# Designing a minibinder against a lytic transglycosylase domain-containing protein

A phenylalanine sits among the arginines of a helix near the start of our target, a lytic transglycosylase domain-containing protein from Methylocystaceae. What should a binder offer a surface that is both greasy and charged?

The target sequence: MKVEHRSRKIASIRRFERQRVASIRKLASRSRPVSLQRDIEIPMPKTDVAAAPAGSIQAMVTAEARRAGVSPALAHAVVKVESRYQPNATGRGGYVGLMQLSYRTAQGMGFKGSRQALYQPSNNLTYGMRYLAQAVRLAGGSTCGAVSKYQGGHGVRGVTRAGAVYCAKVRRYMAEGIPSSGKVASN

Our starting minibinder, 93 residues long: MKKKEEKKEEKEEDKSELKDLEEMLKVLEEELEKYEKKAKNGGGDKDDEEIAEDLREFIEFAKEAMEFIKENGAYDLLFEFMEAFEDFLELLE

Co-folded model of the target and the binder:
Amino acid sequence: MKVEHRSRKIASIRRFERQRVASIRKLASRSRPVSLQRDIEIPMPKTDVAAAPAGSIQAMVTAEARRAGVSPALAHAVVKVESRYQPNATGRGGYVGLMQLSYRTAQGMGFKGSRQALYQPSNNLTYGMRYLAQAVRLAGGSTCGAVSKYQGGHGVRGVTRAGAVYCAKVRRYMAEGIPSSGKVASN
Amino acid sequence: MKKKEEKKEEKEEDKSELKDLEEMLKVLEEELEKYEKKAKNGGGDKDDEEIAEDLREFIEFAKEAMEFIKENGAYDLLFEFMEAFEDFLELLE
């Protein structure tokens, strides 16, 4: 298993180089400016009922992000990375819920309830968004710095290797997922 | 007016995303140093040298691609470039 895993890593890296370079060069060889459609259709599936109503959770994420002063695009990306919007998600090491909070982190943000109550979306998002908002402030506007602190603790300096992986996922979801409210511009 | 606001926000997002890519590139350079030290110290296996070579090639590619995107205003390519960083970083661990 371990030997096969390494060989697959090397093969994947080499396929990756060919695929990504070819993809970028293909786009660059077209007339400029060539825009990929930035209007990624945001599926608003009212029928995601398997684990939780997607529309209901998504609305709560937006509301709690705004309350905490966090960009909704960033907040949604973090929730998607952490739990894929599943409020019952349980991570290794005792991380729970939509934003994969540890009980200790939630208590540091002011949570007074039980560990079980932290699974509830309102609790998880309230204290998760406080934690994320503080990470954003401490990072001075760097998205990769903010998610590094979110993942590794607010004392983390700069962008860690784990934070870079996290940030790449966050950036991909921000581009794919729900457009920031600026595009909706309904205000 | 609304189109002008959207273009301003897109420009700021492109700059923020490019900054994130530069930070990720710095992380990859640090990883390359680790693999090069393993190979130099004689404790690394053969795969570590191959990973270091692939990291070097990707880092050179990433610098060229980022320069191309900047020089040509091809910021719509940043999404696919960000995917490349994610895939590569995940393969290292």

Every structure and outcome here is computed rather than measured, a prediction from a model's assessment of the interface. Each design is made from the best so far, the baseline, and compared with it. The starting binder cannot be placed reliably on the target.

1. Do Glu10Leu and Asp20Tyr, which replace two acids of unknown contacts in the binder's first helix, render it less effective at binding? Yes, less effective, the prediction says. The pose stays uncertain, so we have no contacts to explain the loss.

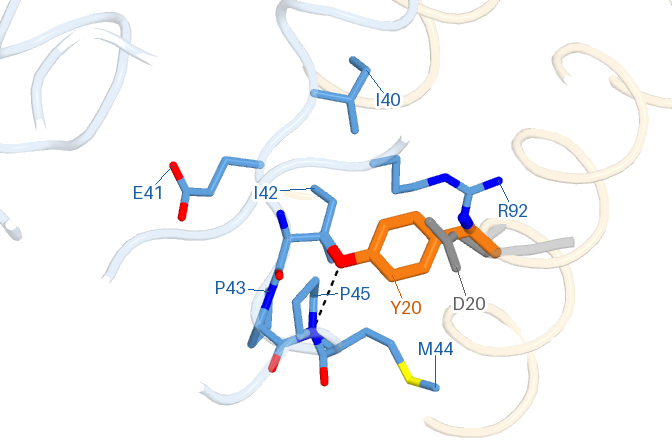
Asp20Tyr, with the old binder laid onto the new pose, shows the old side chain in gray, the new in orange, and target residues including Ile40, Glu41 and Arg92 in blue. Dashes in these pictures mark polar contacts in a single prediction; only those that persist from model to model count as bonds in the text.

2. Binder Asp20 and Leu77, in the first and third helices, have no established partners. If the Asp20His and Leu77Phe design were built, would it beat the baseline? Probably not; it is predicted to fall short. It finds no dependable pose, and either substitution could be responsible.

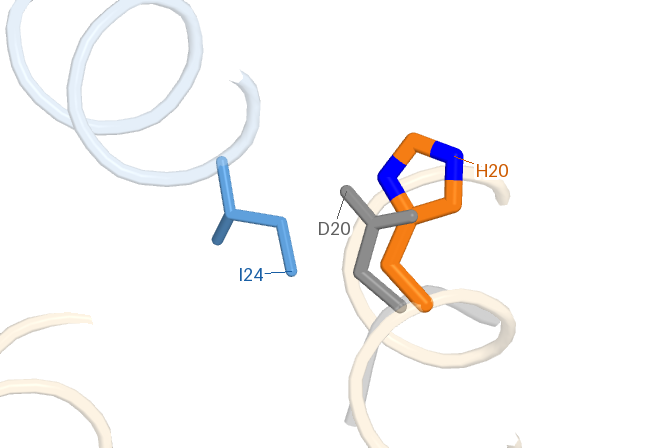
Asp20His appears beside target Ile24, with the old binder laid onto the new pose.

3. Can you tell whether Leu92Ser, at the end of the binder's third helix, where contacts are also unknown, improves or worsens binding? It worsens predicted binding. The placement remains unclear, but serine offers less nonpolar surface and supports a helix less well, and either loss might matter.

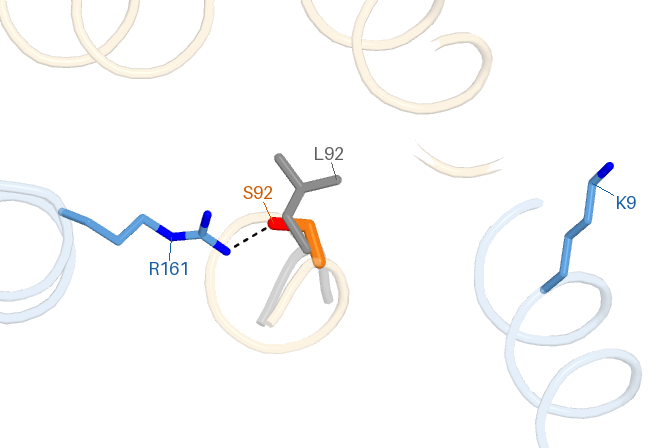
Leu92Ser is shown with target Lys9 and Arg161.

4. Does Glu9Phe, which trades a first-helix acid with no known partner for an aromatic ring, give the binder better affinity? No, the computed affinity is about equal. The added hydrophobic surface does not settle the pose.

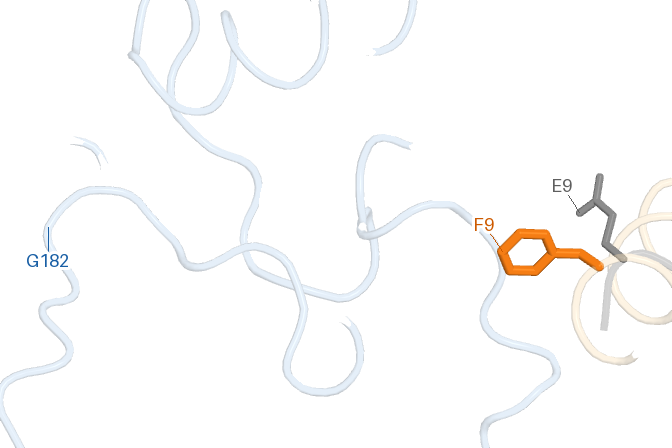
Glu9Phe is shown with target Gly182.

5. We cannot yet assign contacts to binder Glu31 in the first helix or Asn72 in the second. If we swap in Glu31Gln and Asn72Leu, does the binder hold on any differently? Yes, its modelled hold weakens. A charge and a polar amide are given up together, and no trustworthy structure tells us which matters.

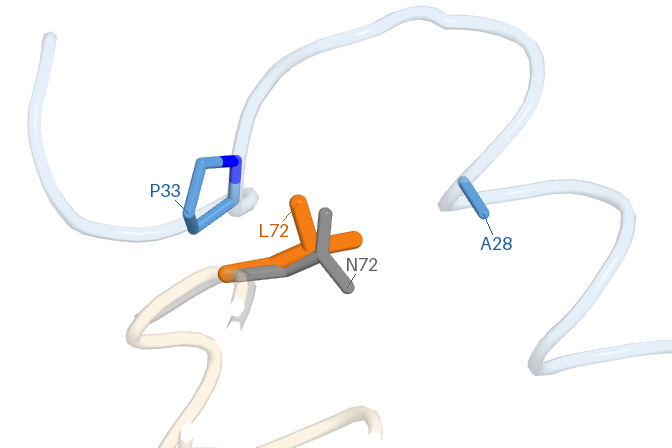
Asn72Leu appears with target Ala28 and Pro33, the old binder overlaid on the new pose.

6. How is the favourability of binding affected by Glu57Asn and Leu89Phe, at binder positions in the second and third helices whose partners are unresolved? It is predicted to be essentially unaffected. The pose is still doubtful; position 89 may tolerate a larger hydrophobic group, although the two effects could cancel.

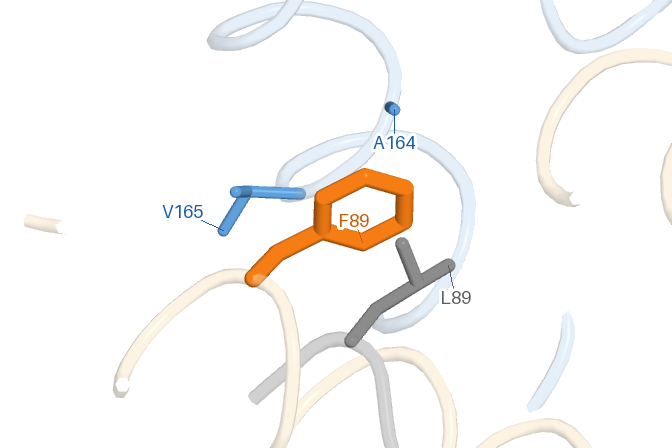
Leu89Phe is shown with target Ala164 and Val165.

7. Now pair Glu9Phe with Phe61His in the binder's second helix, again with no contacts known beforehand. Is binding any less effective? No, it is expected to be about equally effective. His61 rests against target Val21 and Phe9 finds no lasting partner, so having a contact to describe does not itself mean a gain.

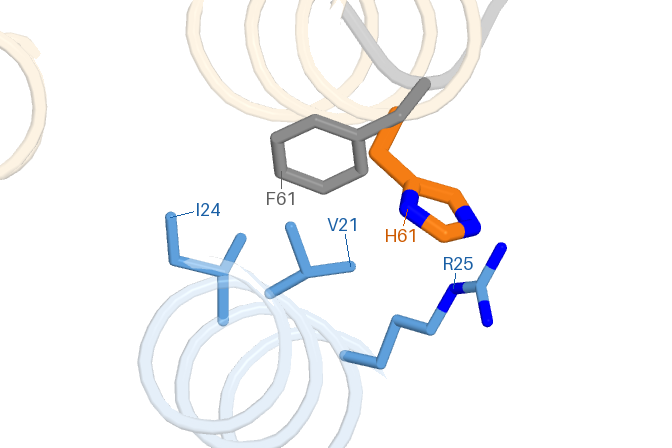
Phe61His is shown with target Val21, Ile24 and Arg25.

8. Return to binder Leu92, its surroundings still undefined. Would a Leu92Asp design outdo the baseline? Probably not; its predicted binding is weaker, and no reliable pose emerges. Serine and aspartate both lose here, suggesting that leucine's hydrophobicity or helical preference is useful.

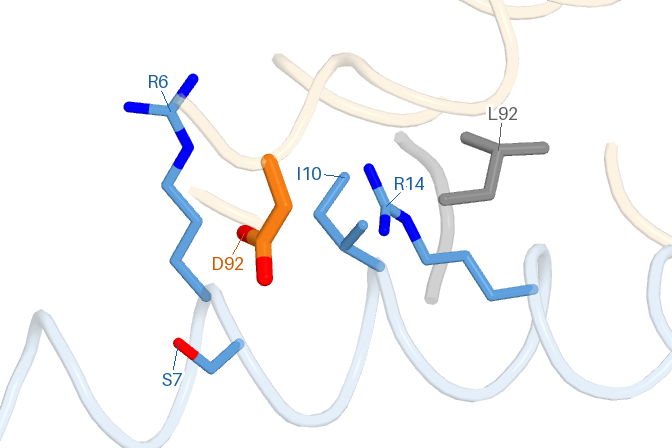
Leu92Asp appears with target Arg6, Ser7, Ile10 and Arg14, the old binder overlaid on the new pose.

9. Nearby binder Leu89 likewise has no assigned partner. Does Leu89Glu improve or worsen binding? In the model, it worsens it. There is again no firm placement, but since phenylalanine seems tolerated, this position may prefer a nonpolar side chain.

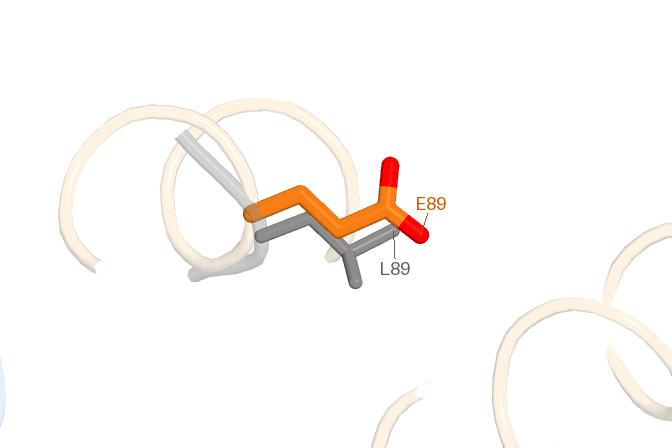
Leu89Glu is shown with the old binder laid onto the new pose and no target residue close enough to draw.

10. Does Tyr75Met, replacing a ring of unknown contacts early in the binder's third helix, give better affinity than the baseline has? Yes, far better predicted affinity, and this design becomes the baseline. The binder now takes a defined pose, yet Met75 makes no consistent contact with the target, so its contacts do not explain the gain. Perhaps the flexible methionine lets the binder's helices pack more suitably.

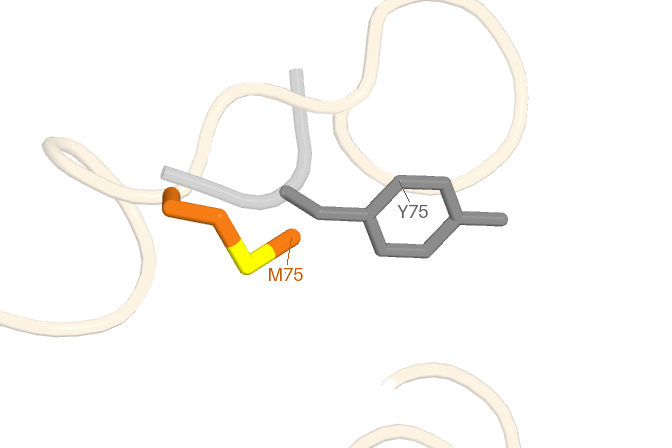
Tyr75Met is shown with the old binder overlaid on the new pose and no target residue within drawing range.

11. Binder Glu50, in the second helix, has no regular partner, while Glu83, in the third, lies against target Arg172. With Glu50Asn and Glu83Asp swapped in, does the binder hold on differently? Yes, it loses much of its predicted hold, and the pose becomes uncertain again. Removing negative charge may be costly against so basic a target, but we cannot separate that from shortening the acid at 83.

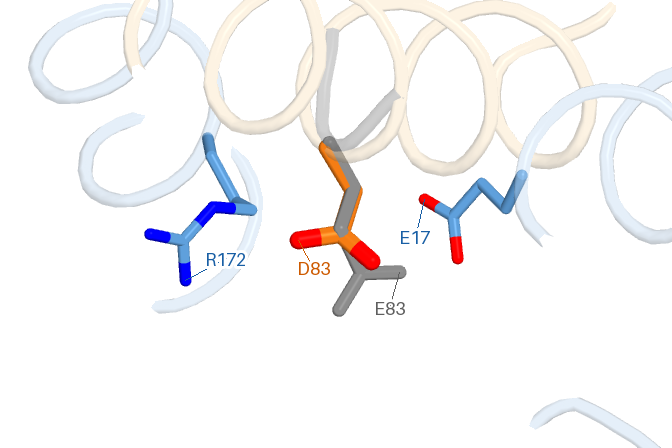
Glu83Asp appears with target Glu17 and Arg172, the variant laid onto the earlier design's pose.

12. The binder's first-helix Glu17 leans on target Arg171, and its terminal Glu93 grazes target Arg161 and Val165. What do Glu17Leu and Glu93Arg do to the favourability of binding? It goes down sharply in the prediction, and no dependable pose survives. An arginine near target Arg161 could be repelled, though the substitution at 17 may contribute too.

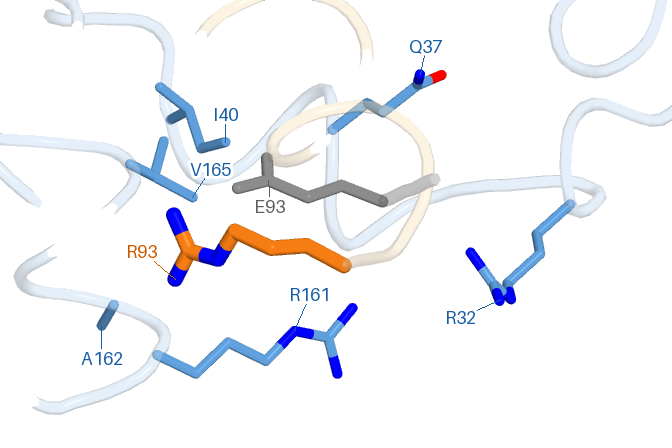
Glu93Arg is shown with target residues including Arg32, Arg161 and Val165.

13. Binder Glu17 still lies against target Arg171, and Asp54, in the binder's second helix, touches nothing consistently. Do Glu17Ile and Asp54Arg make the binder less effective? No, it is predicted to be far more effective, and both substitutions join the baseline. Arg54 lies along target Ile13 and forms a salt bridge with the target's own Glu17, while binder Ile17 only brushes target Arg171. The pose shifts: binder Asp45 and Asp48 pair with target Arg6, binder Glu50 meets target Ile10, and binder Glu90 leaves target Val165. Arginine's long stem and charged tip plausibly suit an isoleucine beside an acid, but the credit belongs to the pair.

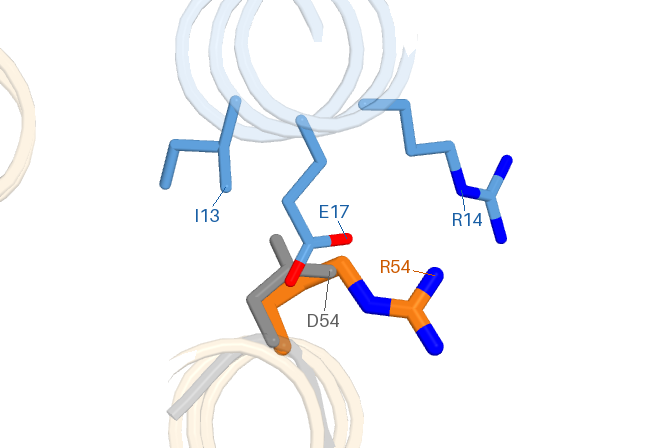
Asp54Arg appears with target Ile13, Arg14 and Glu17, the old binder overlaid on the new pose.

14. Binder Asn72 just reaches target Leu36, while binder Glu93 has a backbone hydrogen bond to target Lys9 and a salt bridge with target Arg161. Would a design with Asn72His and Glu93Gly beat the baseline? Most likely, yes; predicted binding improves, and we carry both forward. His72 packs against target Arg32 and hydrogen-bonds to it, and Gly93 makes a backbone hydrogen bond to target Arg161. These contacts may outweigh the lost salt bridge, although neither substitution is tested alone.

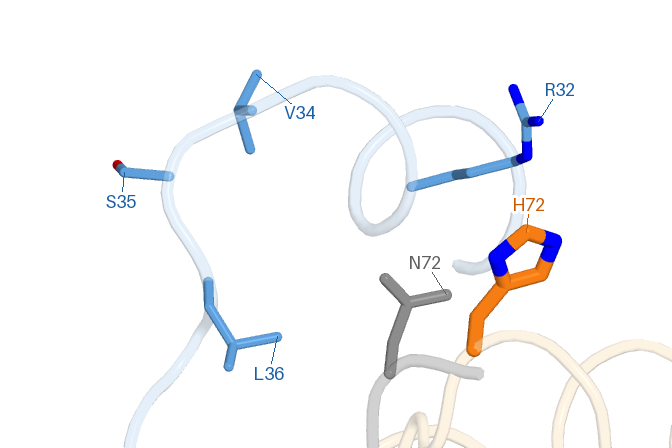
Asn72His is shown with target Arg32, Val34, Ser35 and Leu36.

15. Phe68, in the binder's second helix, skims target Arg32. Can you tell whether Phe68Lys helps or harms binding? Neither; it looks neutral in the model, and the baseline stands. Lys68 lightly touches target Ala28, and binder His72 gains contact with target Ser31. Position 68 probably lies too near the rim to matter much.

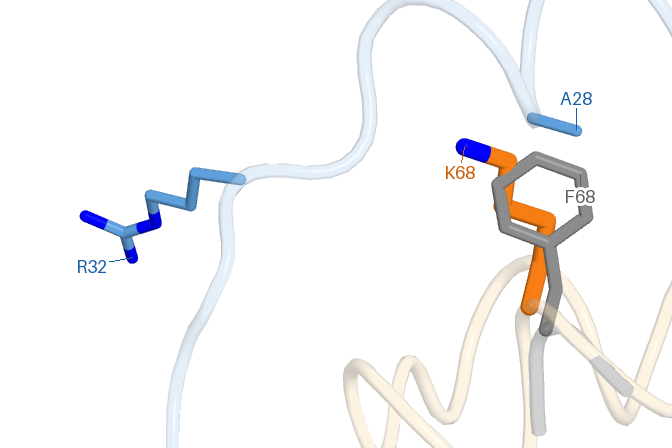
Phe68Lys is shown with target Ala28 and Arg32.

16. Binder Glu57 grazes target Glu17, and binder Glu83 lies against target Arg20 and Arg172, forming a salt bridge with the former. Do Glu57Asn and Glu83Asp give better affinity? No, predicted affinity is about equal, so neither is kept. Asp83 bridges to both arginines, and Asn57 brushes target Glu17 and Arg25. Binder Phe68 and Ala84 also settle against target Arg32 and Phe16, respectively. Either acid seems to serve at 83 in this pose, which cautions against blaming aspartate alone for design 11.

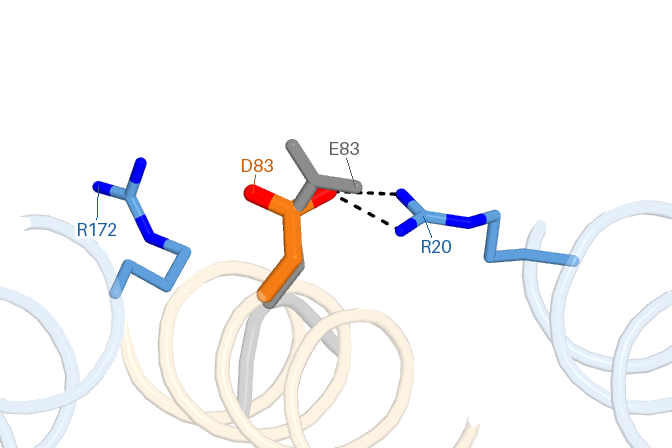
Glu83Asp is shown with target Arg20 and Arg172.

17. Binder Phe61 covers target Val21, Ile24 and Arg25, while the binder's third-helix Glu80 pairs with target Arg20 and touches Ile24. If we swap in Phe61Ala and Glu80Phe, does the hold change? Not really; the modelled hold is much as before, and the baseline stays. Ala61 retains only target Arg25, while Phe80 spreads over target Arg20, Ser23, Ile24 and Leu27. Among other adjustments, binder Glu57 gains a salt bridge with target Arg25, and binder Asp87 leaves target Phe16. Packing gained in one place may repay packing lost in another.

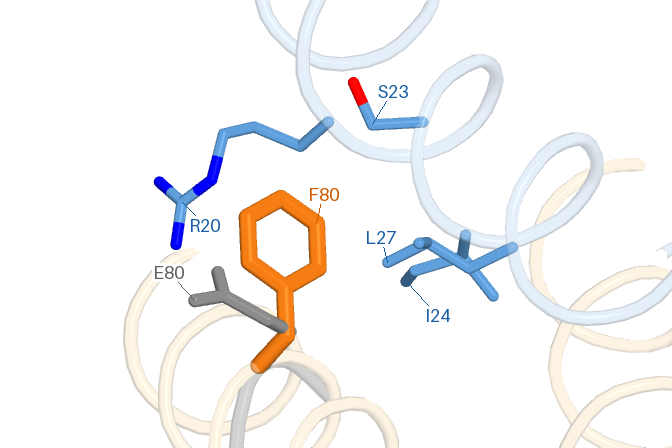
Glu80Phe is shown with target Arg20, Ser23, Ile24 and Leu27.

The best overall is design 14, carrying Glu17Ile, Asp54Arg, Asn72His, Tyr75Met and Glu93Gly. It is predicted to bind far better than the start, with a confidently modelled interface.

Its sequence: MKKKEEKKEEKEEDKSILKDLEEMLKVLEEELEKYEKKAKNGGGDKDDEEIAERLREFIEFAKEAMEFIKEHGAMDLLFEFMEAFEDFLELLG

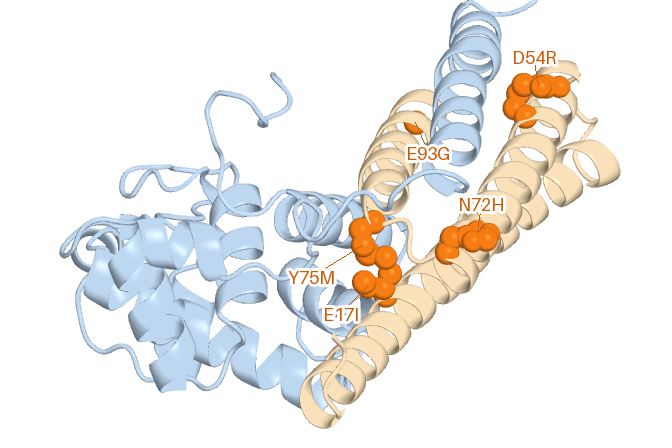
The whole final complex shows the target in pale blue and the binder in pale orange, with side chains that differ from the start as orange spheres.

So what does this target want? The predictions favor a nonpolar centre bordered by acids. Binder Phe58, Phe61, Phe88 and Leu91 cover the target helix bearing Ile13, Phe16, Val21 and Ile24. Binder Met24, Met82, Phe85 and Leu89 cover a second patch around target Ala164, Val165 and Ala168. Around them, binder acids meet target arginines: Glu13 and Asp20 with Arg171, Glu31 with Arg161, Glu50 with Arg14, Glu64 with Arg25, Glu86 with Arg172, and Glu80, Glu83 and Asp87 with Arg20.

The predictions also favor methionine over tyrosine at binder position 75, the only gain isolated by a single substitution; in the final complex it touches target Glu41. Arginine at 54, facing target Glu17, and histidine at 72, facing target Arg32, are favored in company with isoleucine at 17 and glycine at 93, respectively.

Avoid serine or aspartate at binder position 92 and glutamate at 89. On the weaker evidence of paired substitutions, be wary of removing the binder's acids at 20, 31 and 50, or of placing a positive charge at 93, beside target Arg161.